The target was a DUF2913 family protein from the Klebsiella/Raoultella group, or possibly one domain of it. Its binding site was largely helical, mixing nonpolar side chains with charged ones.

Target sequence: MNNSRPDINHQQKMADTEHFLWCALIALHLSRIDGKTPSPLMEHIFLQNWLVTAKKQRRFPQTVAKDIDYLIQLSRDLGPSAKLGQRLDTLWKTSIIRPQEDSPLSRLTRVIRILKCQGWSDITLKQRSWTAVKHVDINTEAPAIFILGIDLVECFSDAGDLTKSMDILSTGDADILFNAFKTEGLTIKMHPKKQSYFTIEN

The binder was an antibody Fv, which started as: VH: QVQLVESGGGVVQPGRSLRLSCAASGFTFEFYRMHWVRQAPGKGLEWVALIRENERKKYYSDSVKGRFTISRDNSKNTLYLQLKSLRPDDTAVYYCVGRLPFSDFYGITHWGQGTLVTVSS VL: DIQMTQSPSSLSASIGDRVTITCRASRHIDDDLNWYQHKPGRAPKLLIYEASYSAAGVPSRFSGSGSGTDFTFTISSLQPEDFATYYCQQDYSNPSAFGGGTKVDIK

Co-folded model of the target and the binder:
């Protein structure tokens, strides 16, 4: 793969790493649900085998190959003391943090993460789907935050500054939504006419 | 919230010893490889020593090998540097550096503020 | 041990200029080269890792290229906040090593 050059390839490398880490955590979660990993030793063996298999099968792009090799070697060097499950969780949480720690875009990303930890879904919509949402009952079983995908491009600068106010749609508890935004220092206001619509103020 | 705080610097005569400490907080210390880097007055950065996630493997620059000892206590989130047989050319600001070895491309490197060691007769 | 030769040791430039700094390793180090920015009174800041990847939050005007023994760091359009000393660092083998640094001054 010869796409490791210019800035586009950097963002792809970041996305590949986040995907790899997420897949590892999902595999661990499923093994716990199946009762296969009730102890730290069993988790270590499961994750070590999962990593070795992922490498042999070339399940992930070359951009994460060094990361997979590092984790395999660490698991062999330290055994269960490597704390692979905790390490994967920490790495994944770190990988989804916006590179500019204090930009409005990074704050929004952390708001979405806060909501997801509380059982919410995040849904990015194309314009056609965004328009159609107003004609659909949005009282779904799970709370969700809806974002118009083009607004991530148009309302944020390349540095992640919010240059225009941005609308969002929420089907979840408004108090939870306001608290999440307040925690990250973003101002949000209820839309005066449209129930479930909110505006992130710049 | 991430902090690395160095201490133990001071003024000492040549041939004497010092022990530097670095207290870490706000991150999972045991997942990080820890380094000491120094900068002499008017000079560039010089890598000094590295200790891996555990205490098993340690590495030193040739300028300090045999005189300095790096160590860490993961239960106390603390990195150490024992400086023995100090020379005037060891005069520098010493920085504690933590680096997450996984995913270097995220640029996760933490630096302390430094502690000044002055070796003069 | 691997020696890092950085050039130039200093340069003067105006805002908007393109600045180029080079670094040569005494042995092949693949792409395991980092670039740091250091301002007086502050801790050094990682800008580029693995020769060409930008660290978190680093503006796009900073770029790196090269592999093996010859590496280049470029600021495409110099800004007021970019006046600092820049260092390369090999991360291929232990012991690690920094280049001698390049001080970028306002003209």

All structures and outcomes here were computed rather than measured, and real binding may differ. Numbering runs sequentially along each chain instead of following an antibody scheme. Binder residues are labelled heavy-chain or light-chain.

## Round 1: heavy-chain Thr28 and Tyr106

With heavy-chain threonine 28 changed to leucine and tyrosine 106 to phenylalanine, the predicted interaction was weakened. The threonine had only grazed target Thr90, and the tyrosine had no consistent partner. The variant could not be placed reliably, and the contacts implicated neither replacement in particular. Both were dropped.

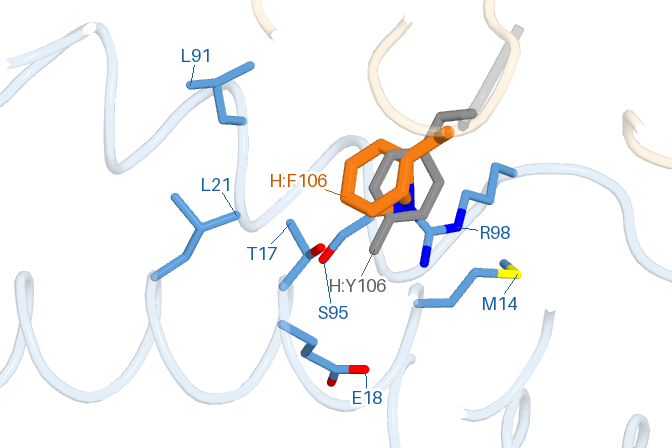
Heavy-chain tyrosine 106 (gray) to phenylalanine (orange), with target residues in blue, including Met14, Leu91 and Ser95. Throughout, dashed lines are the polar contacts of just the one model drawn; the discussion ignores those that don't recur across predictions.

## Round 2: heavy-chain Ile108

Changing heavy-chain isoleucine 108 to lysine produced tighter predicted binding. Both side chains merely brushed target Thr94 from CDR-H3, leaving the gain without a clear local explanation. Elsewhere, light-chain Tyr49 settled against target Lys13, while light-chain Tyr53 left target His10. The lysine entered the working design.

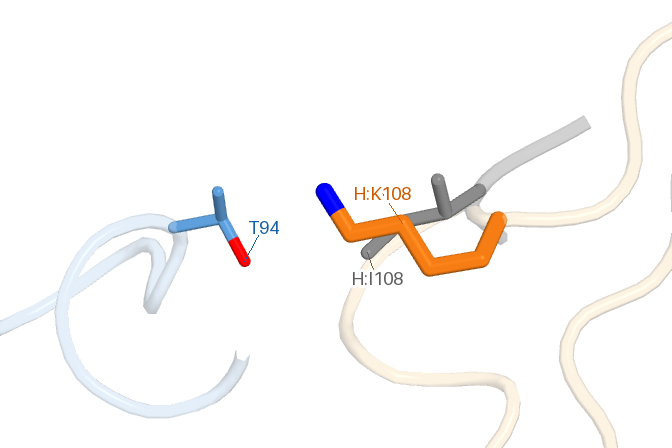
Heavy-chain isoleucine 108 to lysine, beside target Thr94.

## Round 3: heavy-chain Arg56

Heavy-chain arginine 56 to serine was expected to leave affinity essentially intact. This CDR-H2 arginine had initially hydrogen-bonded to the backbone of target Asp77, but had no lasting contact in the working design. Serine made none either, so little seemed to be at stake. Arginine stayed.

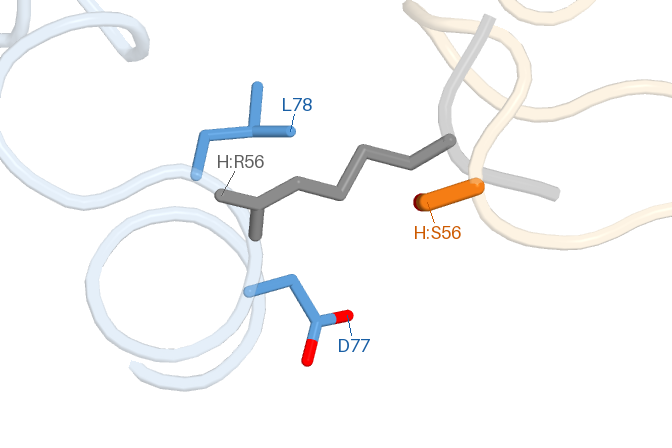
Heavy-chain arginine 56 to serine, with target Asp77 and Leu78.

## Round 4: heavy-chain Phe102

The heavy-chain phenylalanine 102 to leucine variant lost predicted affinity. In CDR-H3, the ring had nestled among target Thr17, Phe20, Leu21, Asp67, Leu71 and Leu91. Leucine reached only target Asp67, Tyr70 and Leu91, and the salt bridge from heavy-chain Arg52 to target Asp77 disappeared. Though nonpolar, leucine probably filled this pocket less completely, and it was discarded.

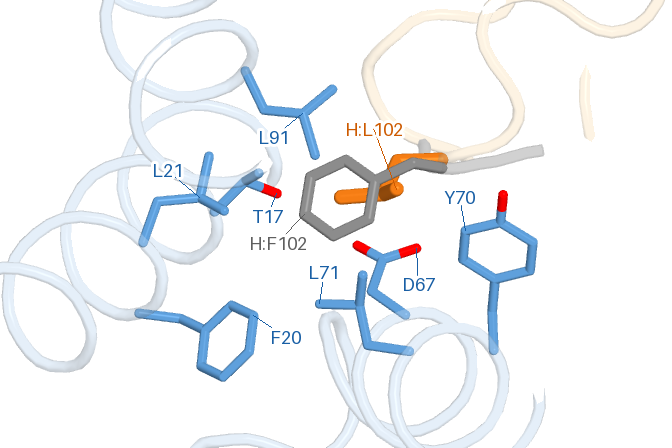
Heavy-chain phenylalanine 102 to leucine, among target Thr17, Leu21, Asp67 and Leu91.

## Round 5: heavy-chain Glu53 and Lys108

Swapping heavy-chain glutamate 53 to glycine and lysine 108 to tyrosine left a far weaker predicted binder, with no dependable pose. Glycine removed the CDR-H2 side chain that had hydrogen-bonded to target Tyr70, while tyrosine added a bulky ring where lysine had skimmed target Thr94. Either could have mattered, and neither was kept.

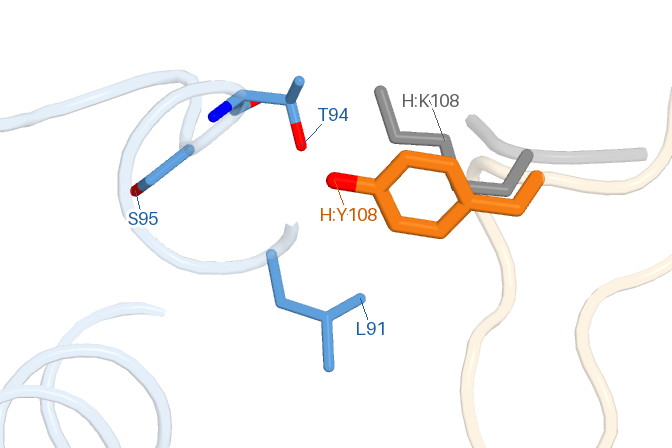
Heavy-chain lysine 108 to tyrosine, overlaid on the earlier pose beside target Leu91, Thr94 and Ser95.

## Round 6: light-chain Asp31

The light-chain aspartate 31 to tyrosine variant was predicted to perform worse than the working design. This CDR-L1 position traded a salt bridge with target Lys66 for packing against target Arg5. New contacts elsewhere, including a salt bridge from light-chain Glu50 to that arginine, apparently did not compensate. Aspartate was retained.

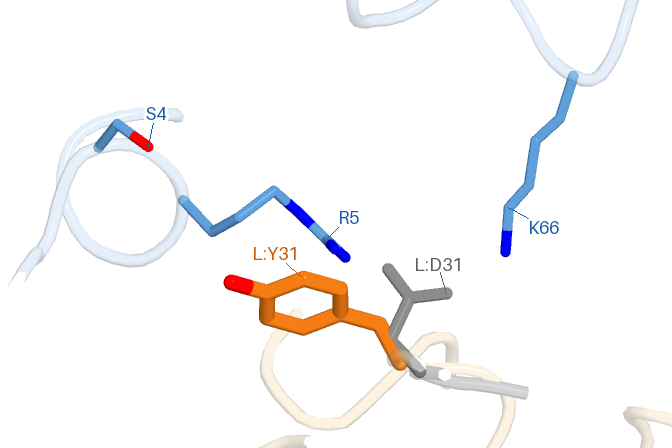
Light-chain aspartate 31 to tyrosine, with target Ser4, Arg5 and Lys66.

## Round 7: heavy-chain Phe102

In the heavy-chain phenylalanine 102 to tyrosine variant, the modelled interaction was greatly weakened, and no trustworthy pose emerged. Tyrosine added only a hydroxyl, but the pocket lined by target Leu21, Leu71 and Leu91 may have offered it neither room nor a hydrogen-bonding partner. Phenylalanine remained.

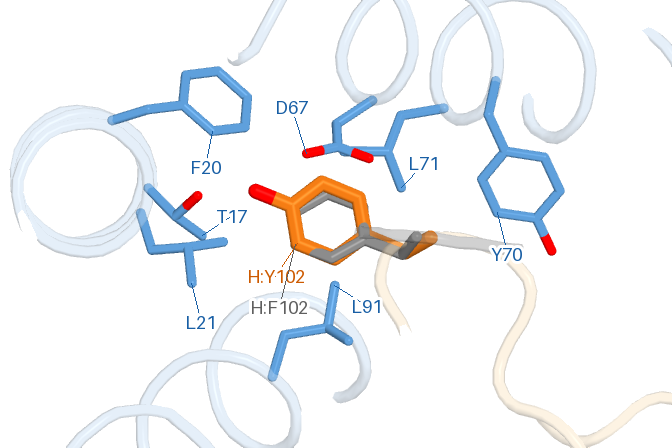
Heavy-chain phenylalanine 102 to tyrosine, among target Phe20, Leu21, Leu71 and Leu91.

## Round 8: heavy-chain Asp104 and light-chain Asp30

Heavy-chain aspartate 104 to alanine, together with light-chain aspartate 30 to serine, produced much tighter predicted binding. Neither aspartate had engaged the target consistently, nor did the serine in CDR-L1. In CDR-H3, however, the alanine rested against target Lys13 and Met14, and neighbouring heavy-chain Phe105 gained contact with target Leu91 and Thr94.

Some contacts were lost, including a backbone hydrogen bond from heavy-chain Ser103 to target Asp67. Because burying an unpaired charge is costly, removing one may have let the loop sit closer, although neither replacement was tested alone. Both were carried forward.

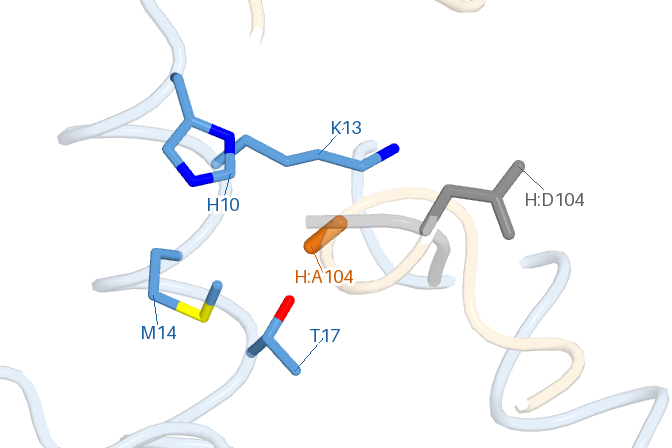
Heavy-chain aspartate 104 to alanine, with target His10, Lys13, Met14 and Thr17.

## Round 9: heavy-chain Pro101 and Phe102

Heavy-chain proline 101 to valine and phenylalanine 102 to asparagine were together expected to lower affinity sharply. The proline had lain against target Tyr70, next to the ring in its pocket, and the variant's placement was uncertain. A looser loop, a small polar group in nonpolar surroundings, or both could have been responsible. The pair was rejected.

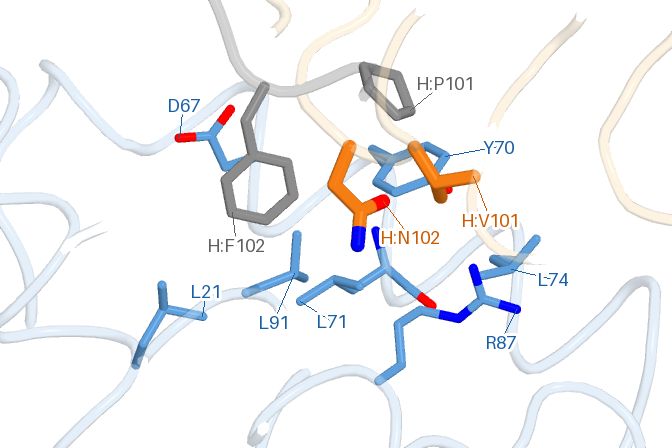
Heavy-chain proline 101 to valine and phenylalanine 102 to asparagine, overlaid on the earlier pose with target Leu21, Tyr70 and Leu91.

## Round 10: heavy-chain Glu30

Swapping heavy-chain glutamate 30 to leucine left a much weaker binder in the predictions. The CDR-H1 glutamate had both leaned on target Lys83 and formed a salt bridge with it. Leucine scarcely reached that lysine, suggesting that the charge pairing mattered. Heavy-chain Lys108 also lost its packing against target Thr94. Glutamate was kept.

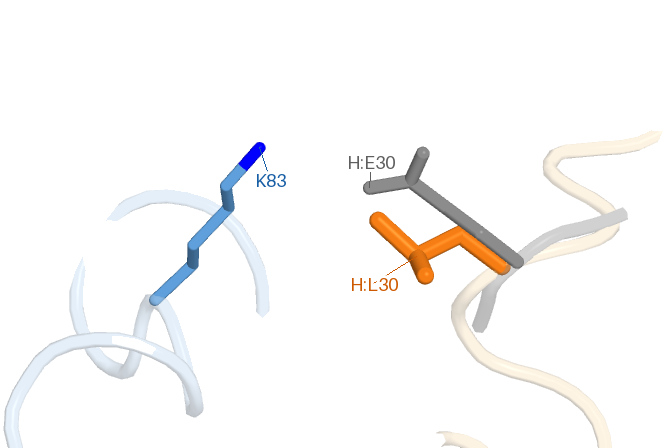
Heavy-chain glutamate 30 to leucine near target Lys83, with the earlier binder overlaid on the new pose.

## Round 11: light-chain Ser96

The light-chain serine 96 to tyrosine variant was computed to perform about on par with the working design. Neither residue made a stable target contact from this CDR-L3 position, so the ring presumably had nothing to grip. The replacement was not adopted.

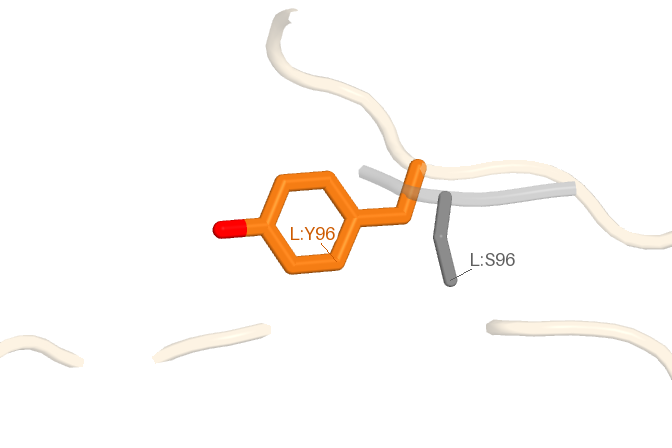
Light-chain serine 96 to tyrosine, with no target residue near enough to draw.

## Round 12: heavy-chain Phe102 and Ala104

With heavy-chain phenylalanine 102 changed to histidine and alanine 104 to leucine, the predicted interaction was severely weakened. No reliable complex emerged. Histidine may have been too polar for the pocket, or leucine too large where alanine had met target Lys13 and Met14. Their effects could not be separated, and both were set aside.

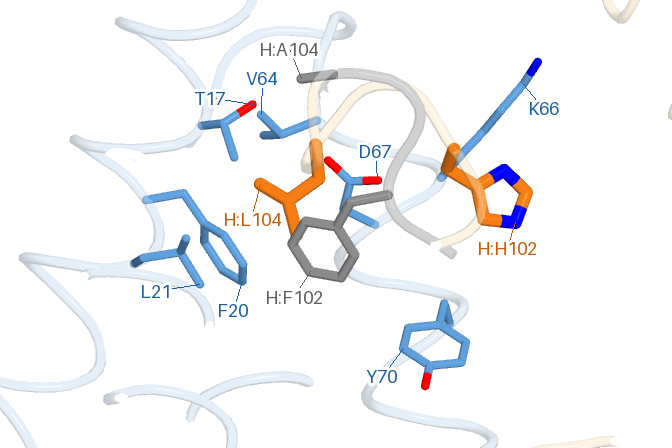
Heavy-chain phenylalanine 102 to histidine and alanine 104 to leucine, overlaid on the earlier pose with target Thr17, Phe20, Leu21 and Asp67.

## Round 13: heavy-chain Arg33

Heavy-chain arginine 33 to tryptophan produced tighter modelled binding. Both residues pressed against target Tyr70 from CDR-H1, but the broad indole ring plausibly made a better partner for it. Heavy-chain Glu53 also gained a salt bridge with target Arg87, while light-chain Glu50 lost one with target Lys66. Tryptophan joined the working design.

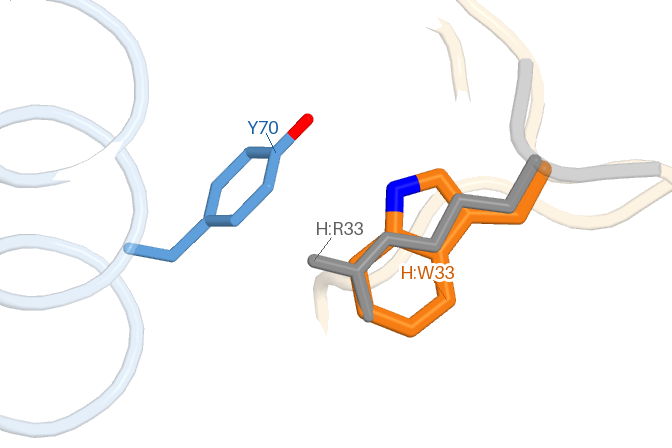
Heavy-chain arginine 33 to tryptophan, beside target Tyr70.

## Round 14: heavy-chain Glu53

Heavy-chain glutamate 53 to glutamine was expected to lower affinity greatly. Glutamine preserved the hydrogen bond to target Tyr70, but lost the salt bridge with target Arg87 and the packing against target Tyr70 and Leu74. Since the side chains were similar in size, the missing charge was the likeliest cause. Glutamate stayed.

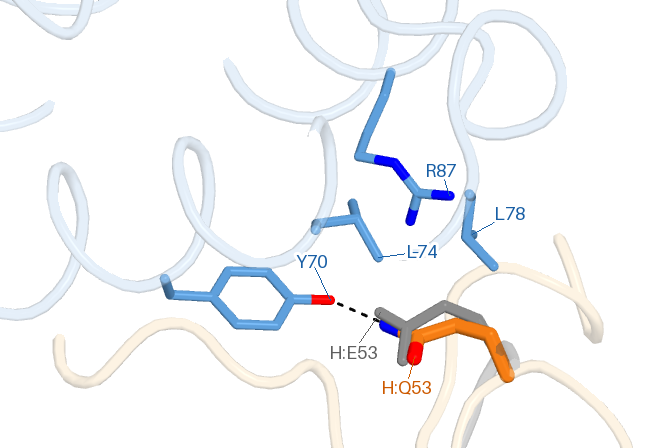
Heavy-chain glutamate 53 to glutamine, with target Tyr70, Leu74, Leu78 and Arg87.

## Round 15: light-chain Asp32

The light-chain aspartate 32 to asparagine variant roughly kept its predicted affinity. The salt bridge from this CDR-L1 position to target Lys66 became a hydrogen bond, and light-chain Glu50 paired with that lysine, perhaps making up the difference. The working design was unchanged.

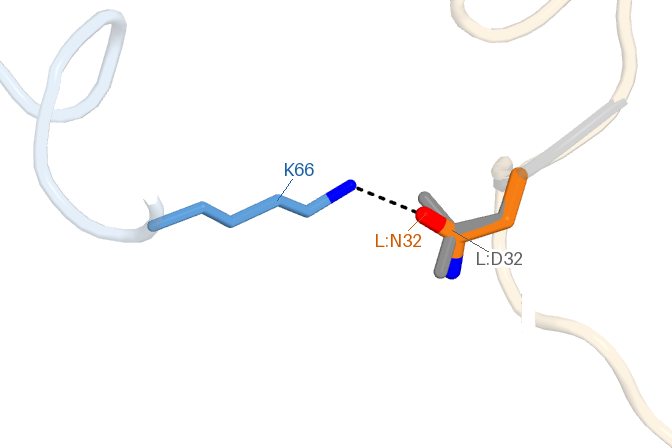
Light-chain aspartate 32 to asparagine, beside target Lys66.

## The resulting design

The best design came from round 13 and was predicted to bind far better than the start. It carried heavy-chain Trp33, Ala104 and Lys108, and light-chain Ser30.

Final sequence: VH: QVQLVESGGGVVQPGRSLRLSCAASGFTFEFYWMHWVRQAPGKGLEWVALIRENERKKYYSDSVKGRFTISRDNSKNTLYLQLKSLRPDDTAVYYCVGRLPFSAFYGKTHWGQGTLVTVSS VL: DIQMTQSPSSLSASIGDRVTITCRASRHISDDLNWYQHKPGRAPKLLIYEASYSAAGVPSRFSGSGSGTDFTFTISSLQPEDFATYYCQQDYSNPSAFGGGTKVDIK

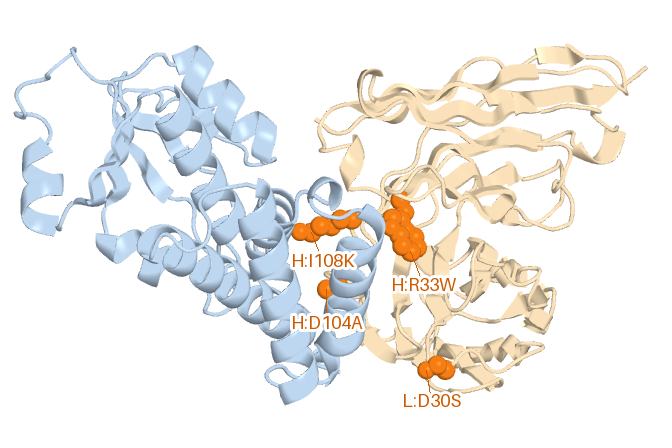
The whole final complex, with the target pale blue, the binder pale orange and the replaced side chains as orange spheres.

## What the predictions favored

The predictions favored a nonpolar CDR-H3 core built around heavy-chain Phe102, seated among target Leu21, Leu71 and Leu91. Leucine and tyrosine fared worse there, as did the paired replacements containing asparagine or histidine. Around it, the preferred design set heavy-chain Pro101 and aromatic Trp33 against target Tyr70, and heavy-chain Phe105 against target Met14 and Leu91. Small, neutral heavy-chain Ala104 appeared to suit its position, though it arrived alongside light-chain Ser30. Heavy-chain Lys108 was preferred to isoleucine for unclear reasons.

Outside that core, the predictions favored acids facing the target's basic residues: heavy-chain Glu30 for target Lys83, heavy-chain Glu53 for target Arg87, and light-chain Asp31 for target Lys66. Light-chain Asp32, by contrast, tolerated a neutral amide. The changes to avoid were removing those favored charge pairs and altering the size or polarity of the ring in the pocket.